# Side-chain substitutions in a minibinder for an R3H domain-containing protein

## The starting design and its interface

The starting design was a 79-residue helical minibinder, modelled against a largely helical face of an R3H domain-containing protein from the Microgenomates group.

Target sequence: MDNKDRNKIILELTCELLEKLNHEVENAFVEDVEGEENQVLVSLTVVRPGALIGLRGRNLAAIQLVLSLMVKVKFGEWVRVLLDINNYREEQKTRLQEMARDLAKRVMETGKSAEMMAMSSYERRLCHMAIQEIEGITSESEGEGEMRHLVIKKV

Starting binder sequence: SYDMDNEDDQMRFLRDVLNGLSDDAGLRFARASLELIARPAKEDGVDIEKDEELRVFRRAVRVLQKRLPELEAKAAARQ

Helix 1 of the binder laid Gln10, Phe13 and Val17 along the target helix bearing Arg58, Ala61, Ala62 and Leu65. Helix 2 spanned that helix and the one bearing target Glu16 to Leu21, presenting Phe29, Ala32, Leu36 and Ile37. Binder Glu35, Arg39, Asp44 and Glu53 formed salt bridges with target Lys20, Glu16, Lys74 and Lys72, respectively, and Phe57 of helix 3 rested against target Val73.

All structures and binding outcomes described here are computational estimates, and none was measured. Each variant was compared with the baseline, the best design up to that point.

## Helix 2 and the loop that follows it

Changing binder Ala32 to Asp was predicted to destabilize the complex severely. The alanine, on helix 2, had rested against target Lys20, whereas the variant could not be placed reliably on the target. An acid beside a lysine might seem favorable, but a carboxylate is larger than a methyl group and costly to remove from water, so this close approach may have had no room for it.

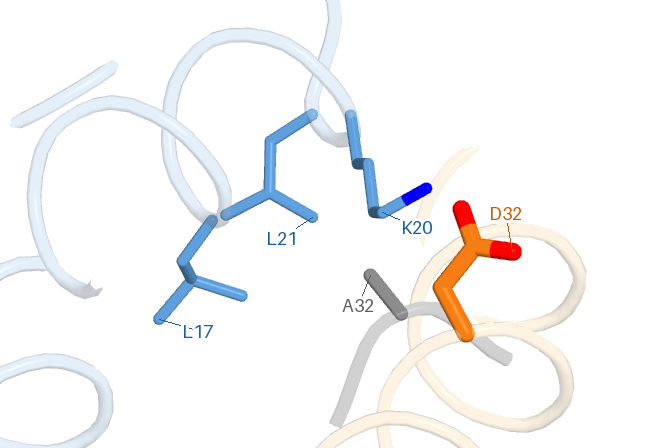
Binder Ala32 (gray) to Asp (orange), superposed on the baseline pose, with target Leu17, Lys20 and Leu21 in blue. Dashes in these pictures mark polar contacts in a single prediction; a bond that most other predictions lack is treated as absent in the text.

Substitution of binder Glu53 to Asp left predicted stability essentially unchanged, and the baseline was retained. The shorter loop residue gave up its salt bridge and only grazed target Lys72, while binder Pro40 and Asp44 lost their packing against target Lys74. The bridge probably contributed little, as is common for ion pairs exposed to water.

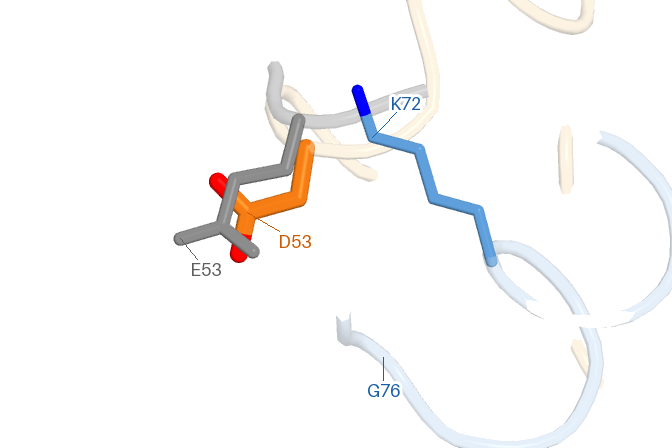
Binder Glu53 to Asp, shown with target Lys72 and Gly76.

The variant taking binder Phe29 to Val was far inferior by the score. From helix 2, the phenyl ring had reached target Leu21 on one helix and Ala62, Ile63 and Val66 on the other. With valine, no dependable binding arrangement emerged. Although hydrophobic, this short, branched side chain presumably could not fill the space between the two helices.

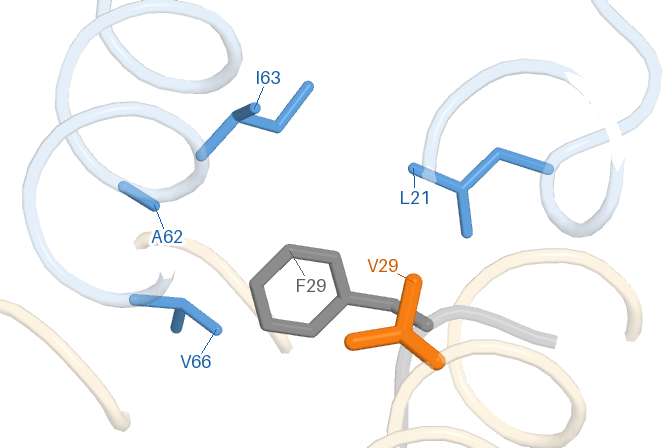
Binder Phe29 to Val, overlaid on the baseline pose among target Leu21, Ala62, Ile63 and Val66.

A large destabilization was also predicted for binder Phe29 to Gly, and the position of the binder again became uncertain. Glycine offered no side chain to the nonpolar patch that the ring had covered, and its flexibility may also have weakened helix 2.

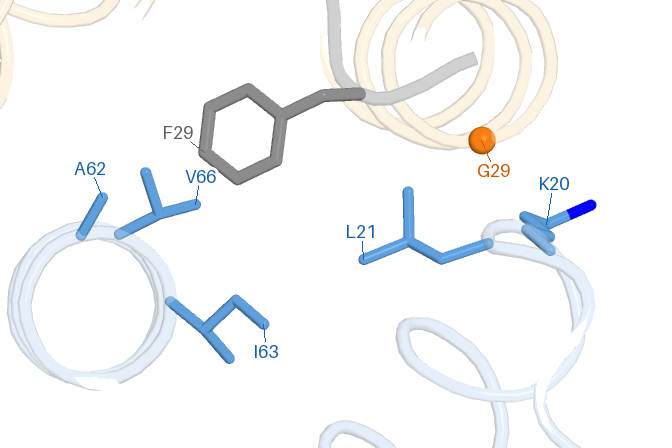
Binder Phe29 to Gly, overlaid on the baseline pose with target Lys20, Leu21, Ala62, Ile63 and Val66.

Converting binder Leu36 to Lys was predicted to destabilize the complex greatly. This helix 2 leucine had lain against target Glu16, Leu17, Lys20 and Met70, and the variant gave no trustworthy model of the complex. Placing a positive charge beside nonpolar Leu17 and Met70, and near Lys20, probably cost more than any attraction to Glu16 could repay.

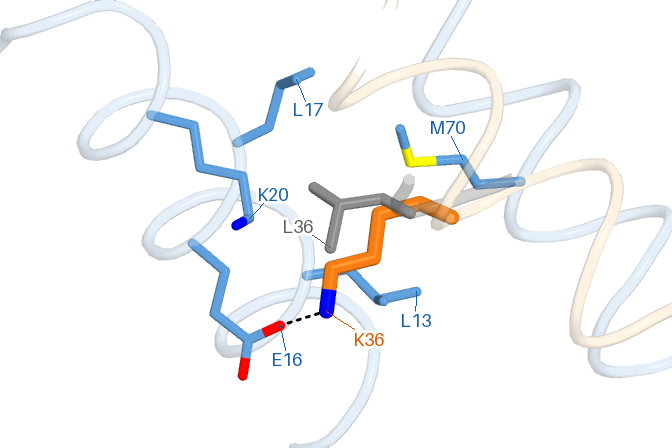
Binder Leu36 to Lys, with target Leu13, Glu16, Leu17, Lys20 and Met70.

By the score, binder Ser33 to Tyr was much inferior to the baseline. The serine, also on helix 2, had made only marginal contact with target Leu17, Val66 and Met70, and with tyrosine the docking was unresolved. Whatever space surrounded the serine was apparently too small for a phenol ring.

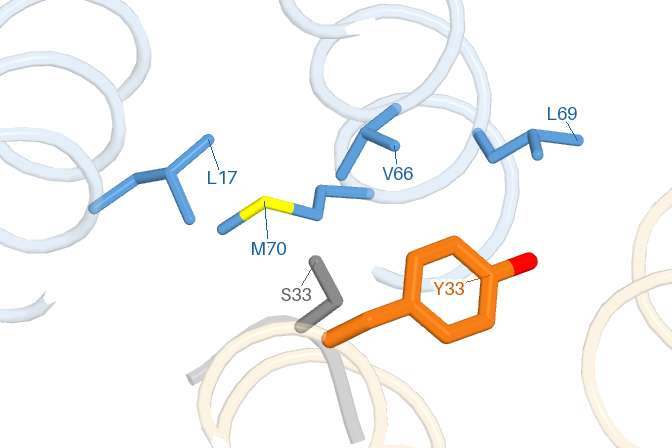
Binder Ser33 to Tyr, with target Leu17, Val66, Leu69 and Met70.

Substitution of binder Ile37 to Phe was predicted to stabilize the complex greatly, and this variant became the baseline. Where isoleucine had met only target Met70, the ring extended from helix 2 across Val66, Leu69 and Met70. Broader coverage of this hydrophobic surface was the likely cause. Elsewhere, binder Glu35 no longer sat close to the like charge of target Glu16, and binder Pro40 and Asp44 lost their packing against target Lys74.

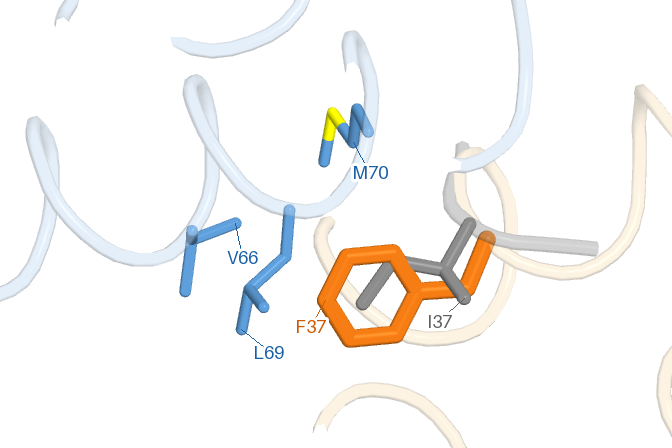
Binder Ile37 to Phe, with target Val66, Leu69 and Met70.

## Helix 1 and the near end of helix 2

Binder Leu14 to Phe was about neutral by the score and was not kept. The helix 1 leucine had only brushed target Val66, whereas phenylalanine lay against both Leu65 and Val66. Binder Ser33 and Pro40 gained contact with target Val66 and Met70, respectively, but binder Gln10 parted from Leu65, and binder Leu36 from Lys20 and Met70. The gains and losses may have cancelled.

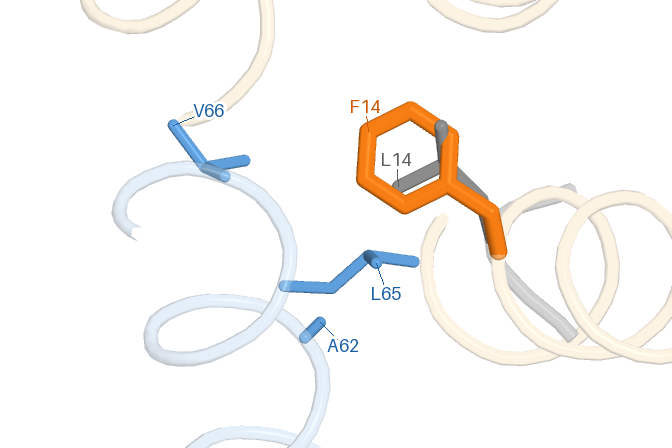
Binder Leu14 to Phe, with target Ala62, Leu65 and Val66.

Changing binder Ala32 to Leu was predicted to destabilize the complex strongly. Leucine reached target Leu21 as well as Lys20, and binder Asp5 formed a salt bridge with target Arg80. However, binder Arg28 lost contact with target Asn22, and binder Leu36 with target Glu16 and Lys20. Taken with the aspartate result, this suggested that position 32 had to stay small for its neighbors on helix 2 to seat properly.

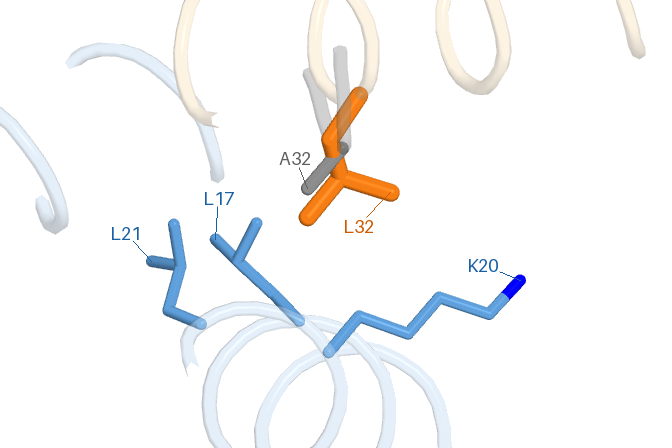
Binder Ala32 to Leu, with target Leu17, Lys20 and Leu21.

Binder Arg28 to Tyr proved far inferior by the score. The helix 2 arginine had lain along target Leu21 and Asn22, which tyrosine scarcely reached. Binder Leu36 again lost target Glu16 and Lys20, although the Asp5 bridge appeared and binder Ala32 and Ser33 gained target Leu21 and Val66, respectively. A long, flexible side chain may have followed the end of this target helix better than a rigid ring could.

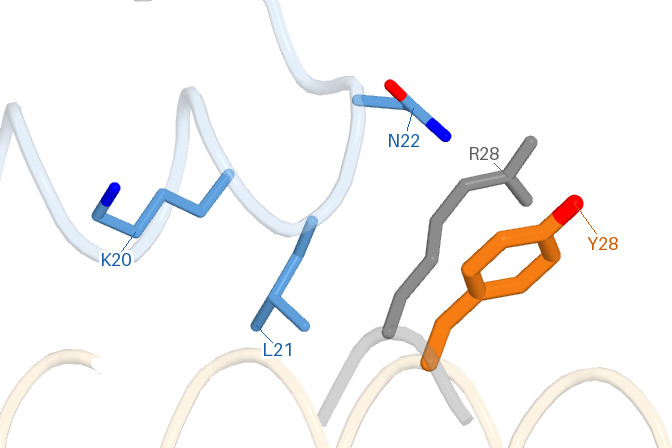
Binder Arg28 to Tyr, with target Lys20, Leu21 and Asn22.

Enlarging binder Phe29 to Trp was predicted to destabilize the complex. Tryptophan kept the contacts with target Leu21, Ala62, Ile63 and Val66 and added a hydrogen bond to Asn59, while binder Asp5 paired with target Arg80. The contacts therefore did not explain the loss. Given the heavier penalties for valine and glycine, the site plausibly called for a large hydrophobic group but fitted a phenyl ring better than an indole.

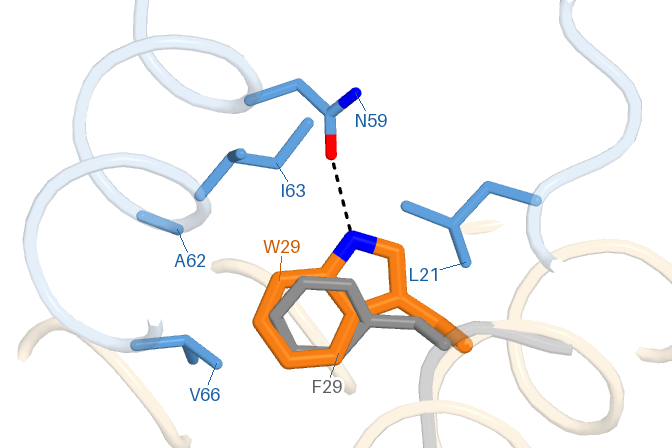
Binder Phe29 to Trp, with target Leu21, Asn59, Ala62, Ile63 and Val66.

## Along the target helix from Arg58 to Val73

No appreciable change in stability was predicted for binder Leu54 to Phe, so leucine was retained. Either side chain at this loop position rested on target Val73, and the ring found no further partner. Added packing of binder Glu35 against target Lys20, and of binder Asp44 against target Lys74, brought no evident benefit.

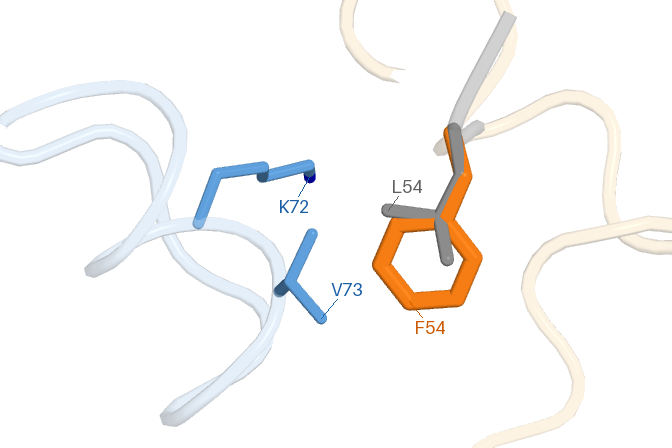
Binder Leu54 to Phe, with target Lys72 and Val73.

The variant taking binder Phe13 to Leu was superior by the score and became the baseline, with Phe37 carried along. On helix 1, leucine met the same target residues as the ring had: Arg58, Ala61 and Ala62. New contacts arose elsewhere, as binder Tyr2 met target Arg58, binder Leu14 met target Leu65, and Asp5 bridged to target Arg80. The smaller residue may have let helix 1 settle better against the alanine-lined surface. The bridge alone was a doubtful explanation, having also appeared in inferior variants.

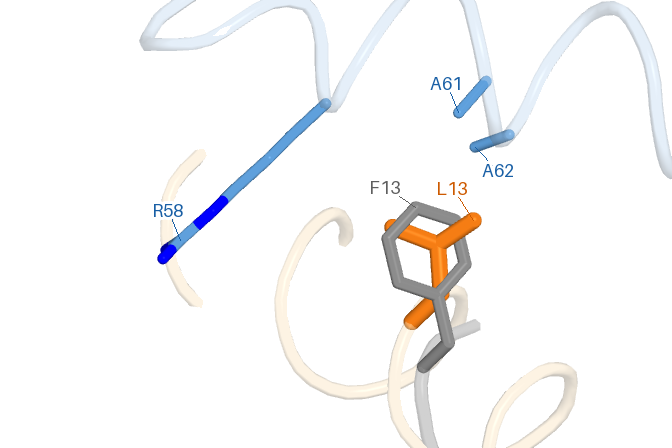
Binder Phe13 to Leu, with target Arg58, Ala61 and Ala62.

Truncating binder Phe57 to Ala was predicted to stabilize the complex, and the substitution joined the baseline. In the preceding baseline, this helix 3 ring had contacted target Leu69 and Val73, which alanine hardly reached. Binder Phe37 now extended to Val73, suggesting that the two rings had competed for the same surface. Binder Leu36 also exchanged target Lys20 for target Leu13, binder Leu14 lost target Leu65, and binder Glu35 again approached the like charge of target Glu16, so the cause remained uncertain.

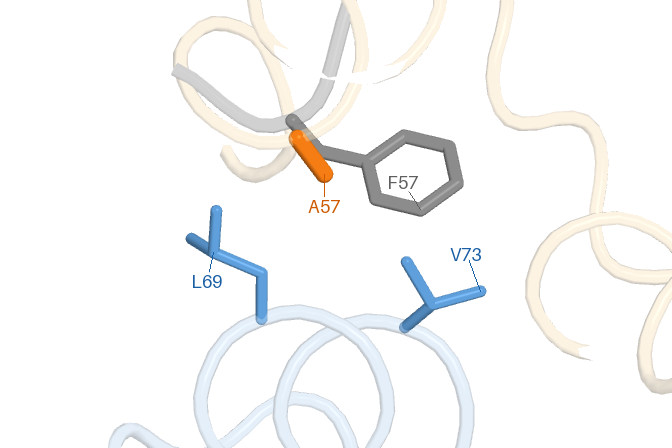
Binder Phe57 to Ala, with target Leu69 and Val73.

## The binder loops and amino terminus

With Leu13 and Ala57 now in the binder, Leu54 to Phe was again level with the baseline by the score and was not adopted. Both side chains lay against target Lys72 and Val73. Binder Glu53 gained packing against Lys72 while binder Phe37 lost Val73, so the extra bulk seemed only to redistribute contacts.

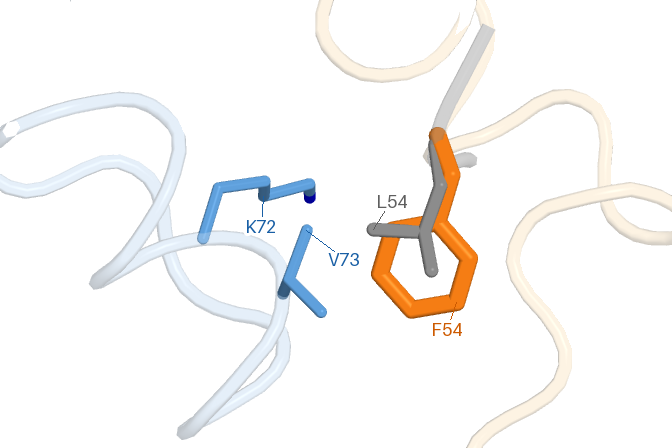
Binder Leu54 to Phe in the Ala57 background, with target Lys72 and Val73.

Substitution of binder Val46 to Phe had little predicted effect, and the baseline stood. Both residues merely skimmed target Val73, which suggested that this loop position was poorly placed to bury a larger side chain.

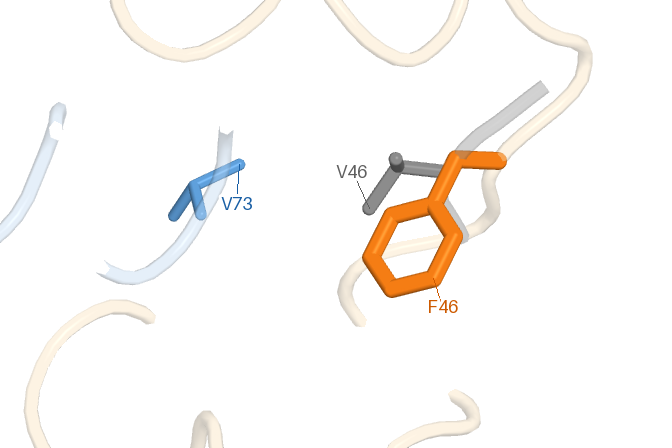
Binder Val46 to Phe, with target Val73.

Binder Ser1 to Asn was predicted neither to stabilize nor to destabilize the complex appreciably, and was not kept. Serine had no persistent partner, and asparagine made only glancing contact with target Glu146, as might be expected at a mobile chain end.

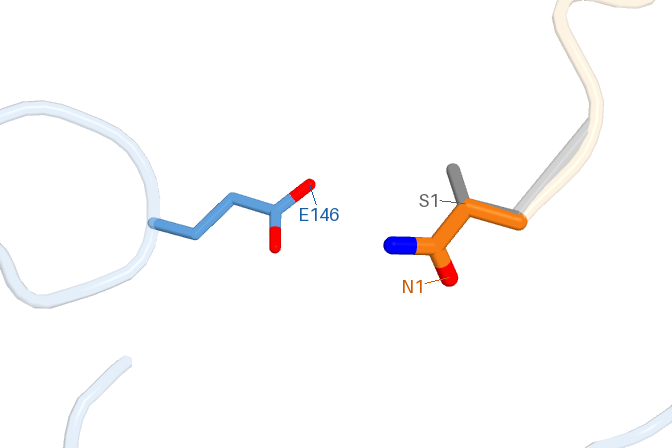
Binder Ser1 to Asn, with target Glu146.

## The interface as a whole

The best design combined Ile37 to Phe, Phe13 to Leu and Phe57 to Ala. It was far superior to the starting design by the score, and its interface was predicted with confidence.

Final binder sequence: SYDMDNEDDQMRLLRDVLNGLSDDAGLRFARASLELFARPAKEDGVDIEKDEELRVARRAVRVLQKRLPELEAKAAARQ

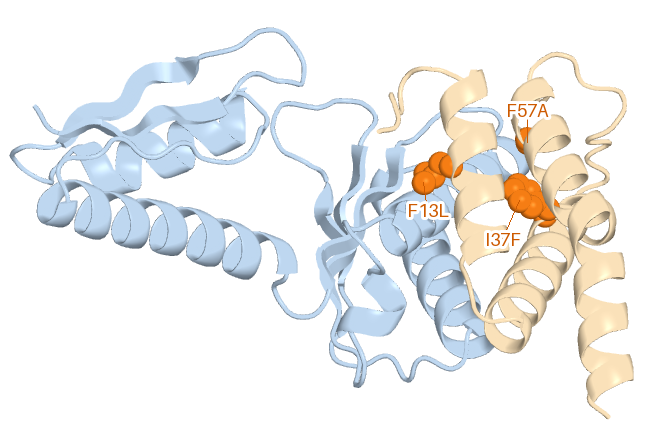
The final complex, with the target in pale blue, the binder in pale orange, and the substituted binder side chains Leu13, Phe37 and Ala57 as orange spheres.

The predictions favored an interface carried by a hydrophobic stripe on binder helix 2. It comprised Phe29 between target Leu21, Ala62 and Val66, nonpolar Leu36 against target Leu17 and Met70, and Phe37 across target Val66, Leu69, Met70 and Val73. Around this stripe, they favored small binder residues at positions 32, 33 and 57, leucine over phenylalanine at 13, and arginine over tyrosine at 28. Salt bridges lined the edge, although the one from binder Glu53 appeared dispensable.

The changes to avoid, by these predictions, were shrinking or enlarging binder Phe29, placing lysine at 36 or tyrosine at 28, and adding bulk at 32 or 33. Aromatic rings at binder positions 14, 46 and 54 offered no advantage. Added contacts alone did not ensure a better design, and the predictions instead favored side chains sized to let the central hydrophobic residues sit closely on the target.